# Nanobody variants against nucleoid-associated protein HG443_002630

Target, HG443_002630 from Candidatus Saccharibacteria: MAGFKDQMAMMQKLRKAQKELANELVEVEAGDGAVVIQFSGELKVVDVKIDPELIDLDNKAQLEGWIKSAIRDGLKAAQEVATEKMKPLMGGLGGMMGM

Starting nanobody (VHH): QWQLVESGGGLVQAGGSLRLSCTASGRISSNYAMGWYRQTAGNEREWVAYIYGDGDTLYADSVKGRFTISRDNAKNTVYLQMNSLKPEDTAVYYCAALDLLKALLTGDFGYTSWGQGTPVTVSS

Predicted starting complex, target first:
Amino acid sequence: MAGFKDQMAMMQKLRKAQKELANELVEVEAGDGAVVIQFSGELKVVDVKIDPELIDLDNKAQLEGWIKSAIRDGLKAAQEVATEKMKPLMGGLGGMMGM
Amino acid sequence: QWQLVESGGGLVQAGGSLRLSCTASGRISSNYAMGWYRQTAGNEREWVAYIYGDGDTLYADSVKGRFTISRDNAKNTVYLQMNSLKPEDTAVYYCAALDLLKALLTGDFGYTSWGQGTPVTVSS
């Protein structure tokens, strides 16, 4: 019985963090807005927009570079959101995982 | 799955110091919190300290001010500097790695990696 109440409270906090993470949006851009990508905190791509007024289809390499940068930056930012949500939980989770 | 290897344990008198090392066999991504646990005979493992990918640290109350956790990402190594050691610090010390992203996304803490342990004895 010792620790059961603390374990249940911690699991509730974890589930709340998981739900909040699913609703977190991270938006990144490249090429001064030519490419905009939205990610969720779950590292899912939510939306991709390319502004046809800002791209040069005769310069495919430039567009590919912008897409690559937006994906890289978006994944990094989404991972940081997720890890920041875990930090406040780790003291309690440390006790549970040590079992 | 990569392996964790602890070292640096031994016998030391109360008031002394030891530095534990934990080296991973592969690259540790920034998603991981690296940390230390300890265990005495007949008891569950007790959390000691964590260090996050961004360098932030977290300590158990029983070791604050005496222990310092640090990391060297180029060497895939985490250190635990233990100062002002007390007999109650006697335990087997285990290095652990937790993938924070995977734990949060799935709720499955079974992916925590553990080392084999390094014993520390603090005599009176």

The modelled site was mostly helical and rich in methionine. It drew on target stretches M11 to L21 and Q79 to M97, along with loop residues including G41 to L43. Both chains are numbered sequentially, without an antibody numbering scheme.

All structures and binding effects were computed, not measured. Each variant was made from, and compared with, the best design so far, called the template.

## 1. Y50D

Y50D replaced a CDR2 tyrosine whose contacts were unknown, since the starting nanobody could not be placed reliably on the target. The variant was predicted to bind worse. Its placement was also uncertain, so no contacts explained the loss.

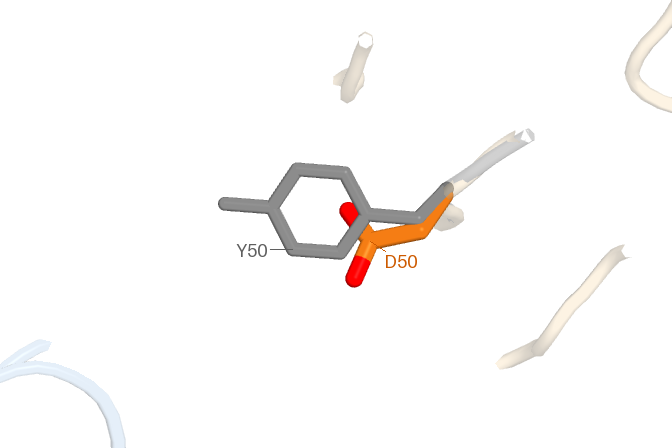
Y50D, with the old binder laid onto the new pose, the old side chain gray and the new one orange; target residues, blue in other close-ups, are too distant to be drawn. These views use one predicted model apiece and draw its polar contacts as dashes; the text goes by what most predictions agree on, which may be fewer bonds.

## 2. Y52E

Y52E put a negative charge in place of another CDR2 tyrosine with unknown partners. Per the model, it probably lowered affinity. The complex remained poorly defined, leaving the cause open.

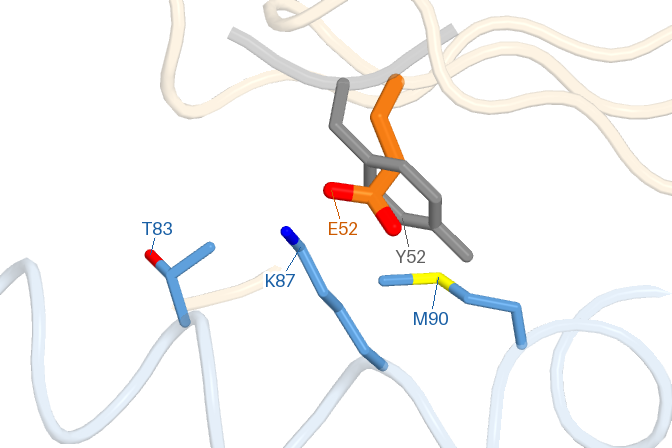
Y52E beside target T83, K87 and M90.

## 3. Y52F

Y52F removed only the hydroxyl from the same tyrosine. Once it was made, the predicted interaction was strengthened, and this variant became the template. The nanobody now took a well-defined position, with F52 against target K87 and M90. A nonpolar ring plausibly suited the methionine and the lysine's hydrocarbon stem better than a hydroxyl-bearing ring or a carboxylate did.

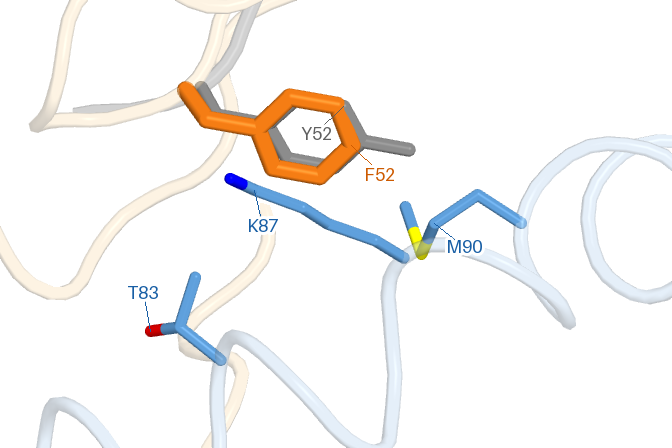
Y52F beside target T83, K87 and M90.

## 4. T112V

T112V swapped a hydroxyl for a methyl at a CDR3 position with no consistent target contact. The variant was expected to bind about as tightly as the template and was not kept. V112 found no steady partner either, which probably explained the indifference.

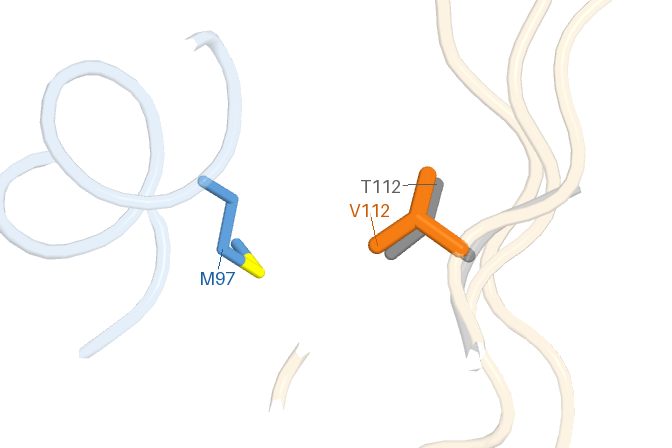
T112V near target M97.

## 5. D54S

D54S neutralized a CDR2 aspartate that formed a salt bridge with target K87 but also lay near the like-charged target E84. Relative to the template, it seemed to disfavor complex formation in the model. S54 only grazed K87. Binder W114 gained contact with target M97, while binder W47 and L98 lost target G94 and M97, respectively. The salt bridge was probably worth more than relief from the repulsion.

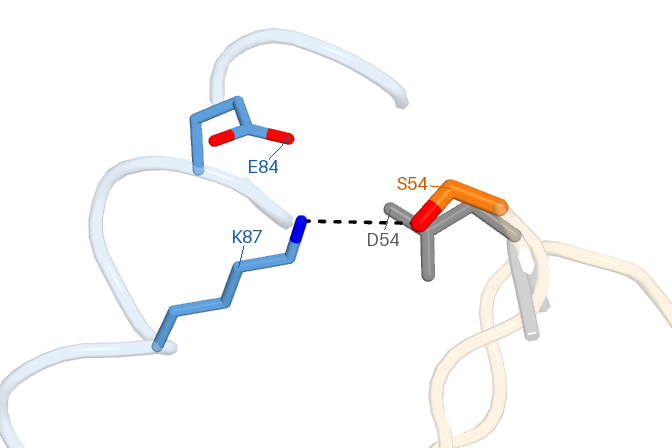
D54S with target E84 and K87.

## 6. L100Y

L100Y enlarged a CDR3 leucine that rested against target T83, M86 and M90. The resulting interface was predicted to bind worse. The nanobody could no longer be placed reliably, perhaps because the long, rigid ring did not fit where leucine had.

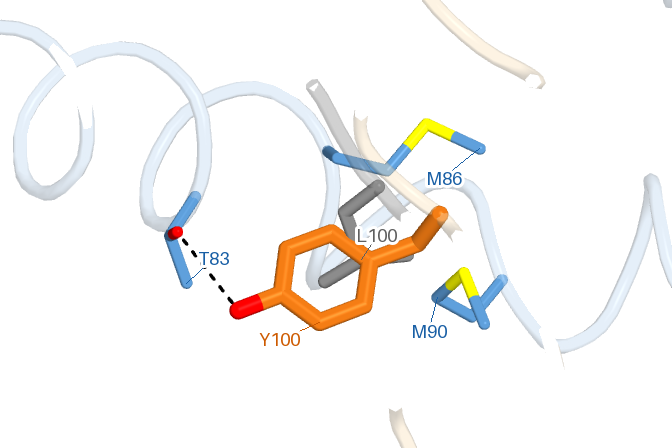
L100Y with target T83, M86 and M90.

## 7. F52D

F52D exchanged the ring lying on target K87 and M90 for a short acid. According to the model, it probably lowered affinity sharply. No dependable binding geometry remained, suggesting that possible attraction to K87 could not replace nonpolar packing.

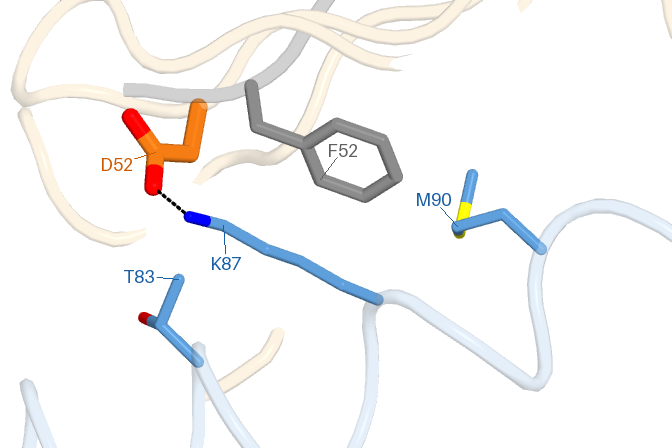
F52D beside target T83, K87 and M90.

## 8. L104Y

L104Y altered a CDR3 leucine nestled among target A17, Q18, L21, A82 and M86, with its backbone hydrogen-bonded to Q18. With this mutation, the predicted interaction was undermined. Y104 kept most of those contacts and added a hydrogen bond to the backbone of target G41, but lost A17. Binder L101 also lost target A82. The larger ring may have disturbed the fit between the helices more than the new bond repaid.

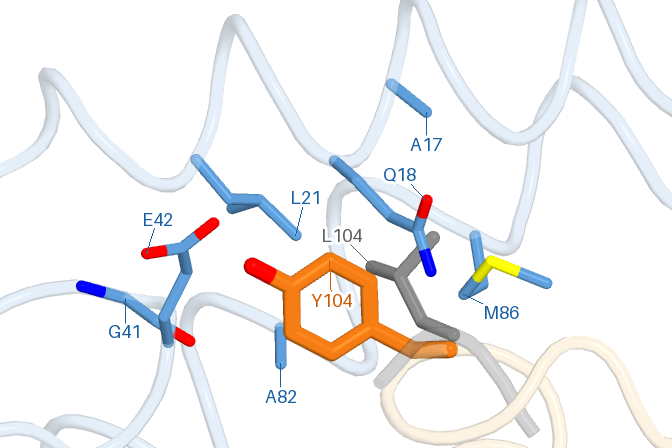
L104Y among target A17, Q18, L21, G41, A82 and M86.

## 9. F52V

F52V placed a small, branched side chain where the ring met target K87 and M90. The variant was expected to bind far more weakly than the template. Its position on the target was uncertain, suggesting that hydrophobic character without the ring's size and shape was insufficient.

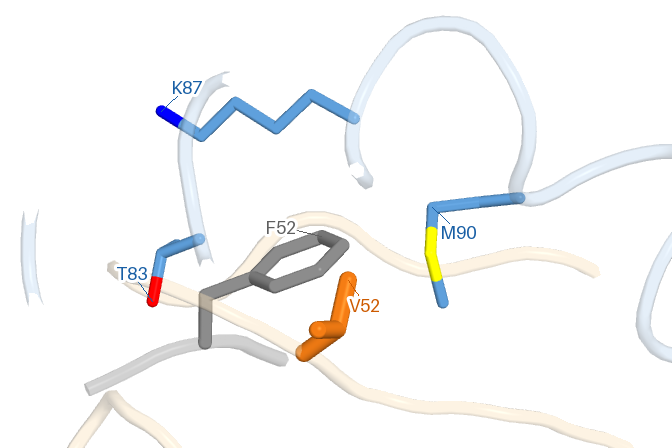
F52V beside target T83, K87 and M90.

## 10. L98F

L98F introduced a ring at a CDR3 position touching target M90 and M97. In the model, it seemed to disfavor complex formation. F98 touched both methionines and binder Y37 gained a hydrogen bond to the backbone of target G94, but binder L101 lost target A82. Extra bulk may have shifted the loop, though the contacts gave no clear explanation.

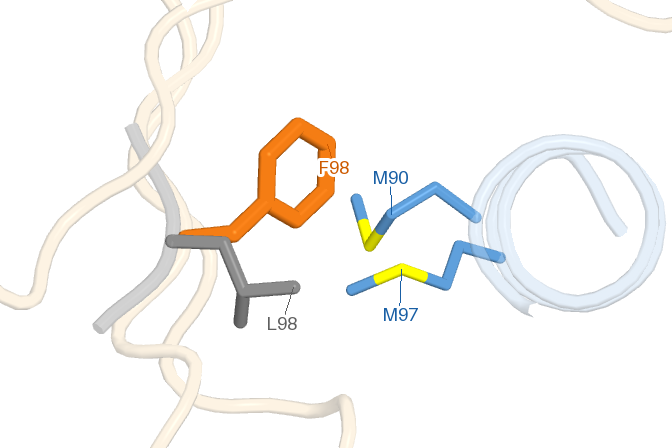
L98F with target M90 and M97.

## 11. Y50V

Y50V shortened the CDR2 tyrosine, which in this template lay against target M90. The variant was predicted to bind worse. It had no well-defined placement, possibly because valine lacked the reach to cover M90.

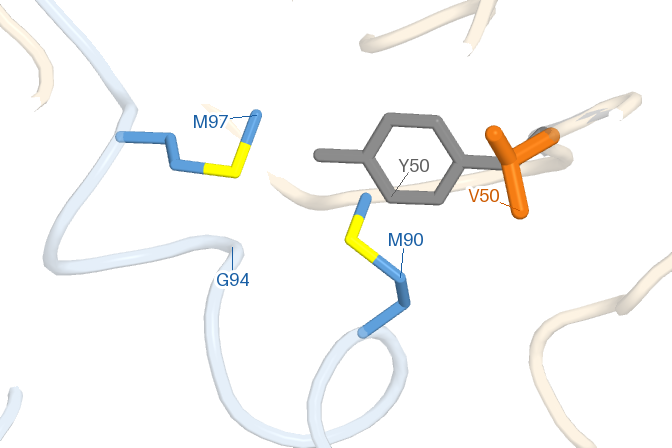
Y50V near target M90, G94 and M97.

## 12. L101V

L101V trimmed a CDR3 leucine that contacted target L43, Q79 and A82. Per the model, it probably boosted affinity greatly, and Y52F+L101V became the template. V101 kept Q79 and A82 but gave up L43. Binder F109 gained contact with target M86, and binder R45 formed a backbone-to-backbone hydrogen bond with target G98. The shorter side chain may have let the rest of the nanobody seat better.

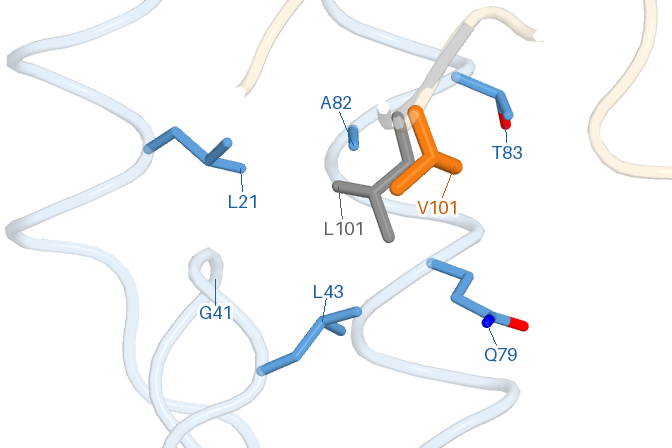
L101V with target L43, Q79, A82 and their neighbors.

## 13. F52L

F52L substituted a sizeable aliphatic side chain for the ring on target K87 and M90. Once it was made, the predicted interaction was severely undermined. L52 still touched both residues, but binder W47 lost its hydrogen bond to the backbone of target G91. Binder L98 lost target M90, and binder F109 traded target M86 for M96. The flat phenyl ring probably helped align the wider interface.

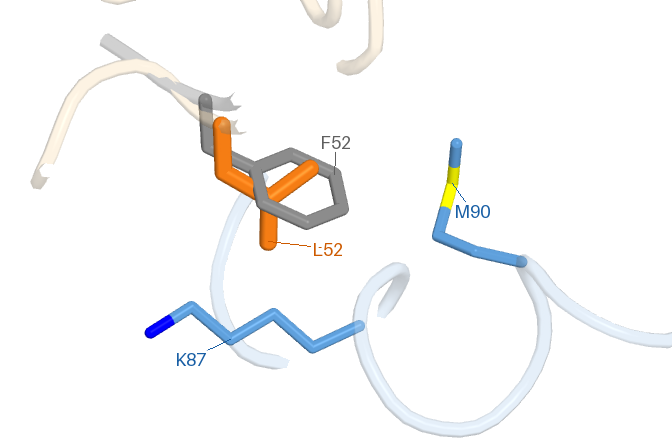
F52L beside target K87 and M90.

## 14. G107L

G107L added a side chain to a CDR3 glycine that only brushed target L14 and Q18. The variant was expected to bind more tightly, and Y52F+L101V+G107L became the template. L107 lay against target L14, R15 and Q18. Binder L104 gained target K85, binder F109 gained target M96, and the backbone of binder L105 hydrogen-bonded to target Q18. Covering more of the helices apparently outweighed the loss of framework contacts from binder Y37 to target G94 and G98, and from binder E44 to target M99.

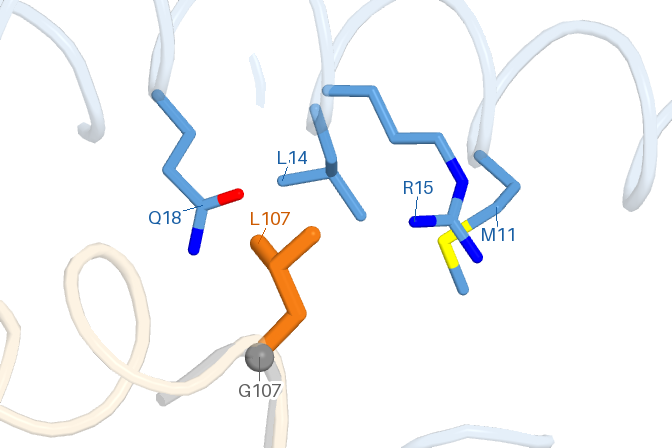
G107L with target M11, L14, R15 and Q18.

## 15. F109K

F109K put a charge at a CDR3 position surrounded by target L14, M86, L93, M96 and M97. Relative to the template, it seemed to disfavor formation of the modelled complex. K109 retained only M97, while binder L104 and W114 lost target K85 and M97, respectively. The framework contacts of Y37 and E44 returned, but probably could not compensate for removing a ring from this hydrophobic cluster.

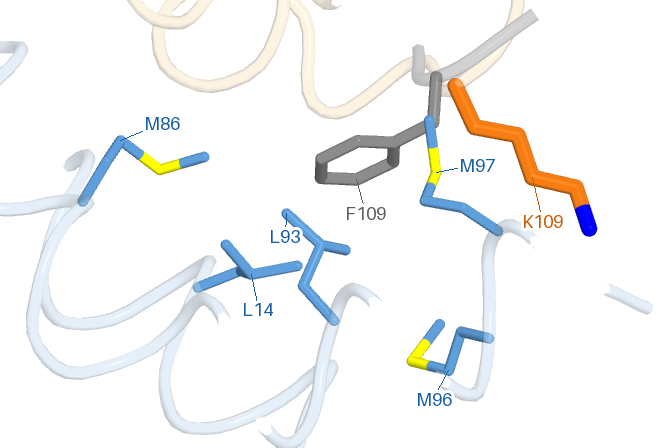
F109K among target L14, M86, L93, M96 and M97.

## 16. Y50M

Y50M replaced the tyrosine, which by now both touched target M90 and hydrogen-bonded to its backbone. The resulting interface was predicted to bind worse. M50 kept the packing but lost the bond. Together with the aspartate and valine variants, this suggested a preference for a ring holding a hydroxyl within reach of the target backbone.

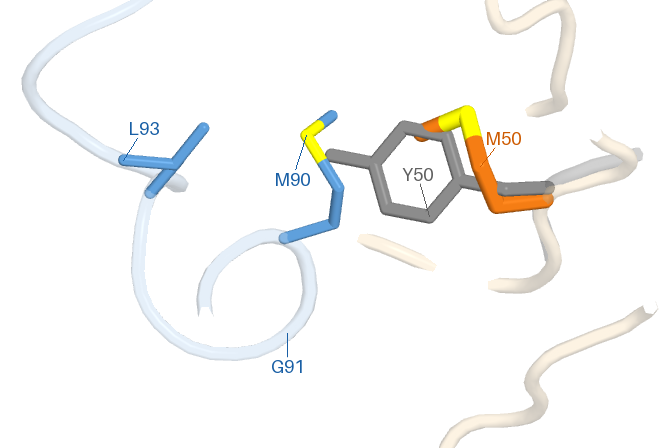
Y50M near target M90, G91 and L93.

## 17. L100D

L100D put an acid in place of the leucine against target T83, M86 and M90. By the model's estimate, it probably lowered affinity greatly. D100 hydrogen-bonded to T83 but lost both methionines. Binder F52 and L58 gained target T83 and K87, respectively, and binder N31 lost target Q79. Given the tyrosine result too, this position probably needed a nonpolar side chain of moderate size.

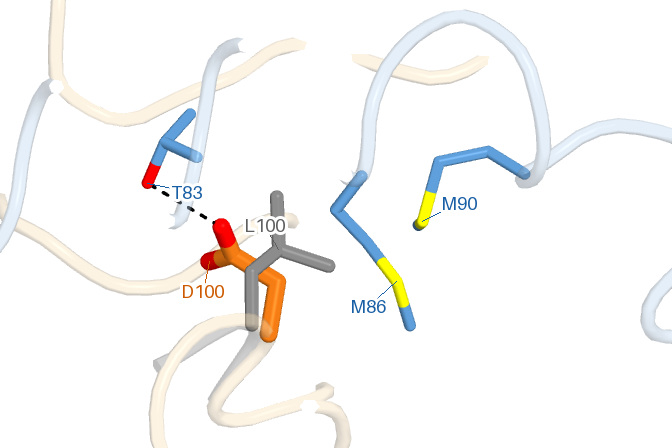
L100D with target T83, M86 and M90.

## Best design and target preferences

The best design was Y52F+L101V+G107L, predicted to bind far better than the start through a confidently modelled interface.

Final sequence: QWQLVESGGGLVQAGGSLRLSCTASGRISSNYAMGWYRQTAGNEREWVAYIFGDGDTLYADSVKGRFTISRDNAKNTVYLQMNSLKPEDTAVYYCAALDLVKALLTLDFGYTSWGQGTPVTVSS

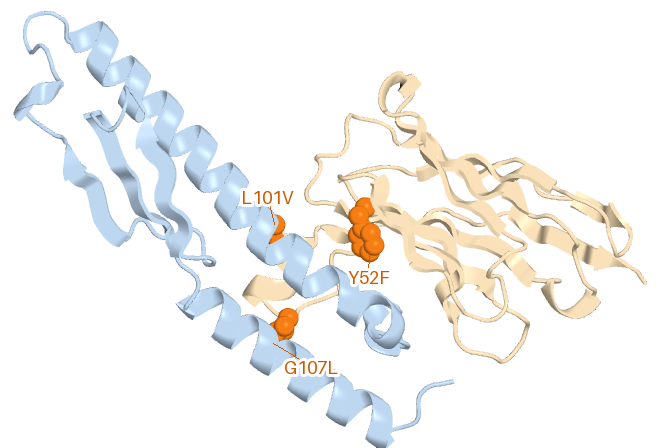
The final complex, with the target pale blue, the binder pale orange and the side chains changed by Y52F+L101V+G107L as orange spheres.

The predictions favored a binder that covered the target's methionine-rich helices with closely fitted nonpolar side chains. In CDR3, this meant leucine at 98, 100, 104 and 107, the smaller valine at 101, and phenylalanine at 109. In CDR2, it meant phenylalanine at 52 and tyrosine at 50, both against target M90.

Polar contacts supported this core. Binder D54 and D56 formed salt bridges with target K87, and binder W47 and W114 hydrogen-bonded to the target backbone, although of these only D54 was varied. The predictions favored keeping that acid and the rings at 50 and 52, while avoiding charges at binder positions 50, 52, 100 and 109 and aromatic bulk at 98, 100 and 104.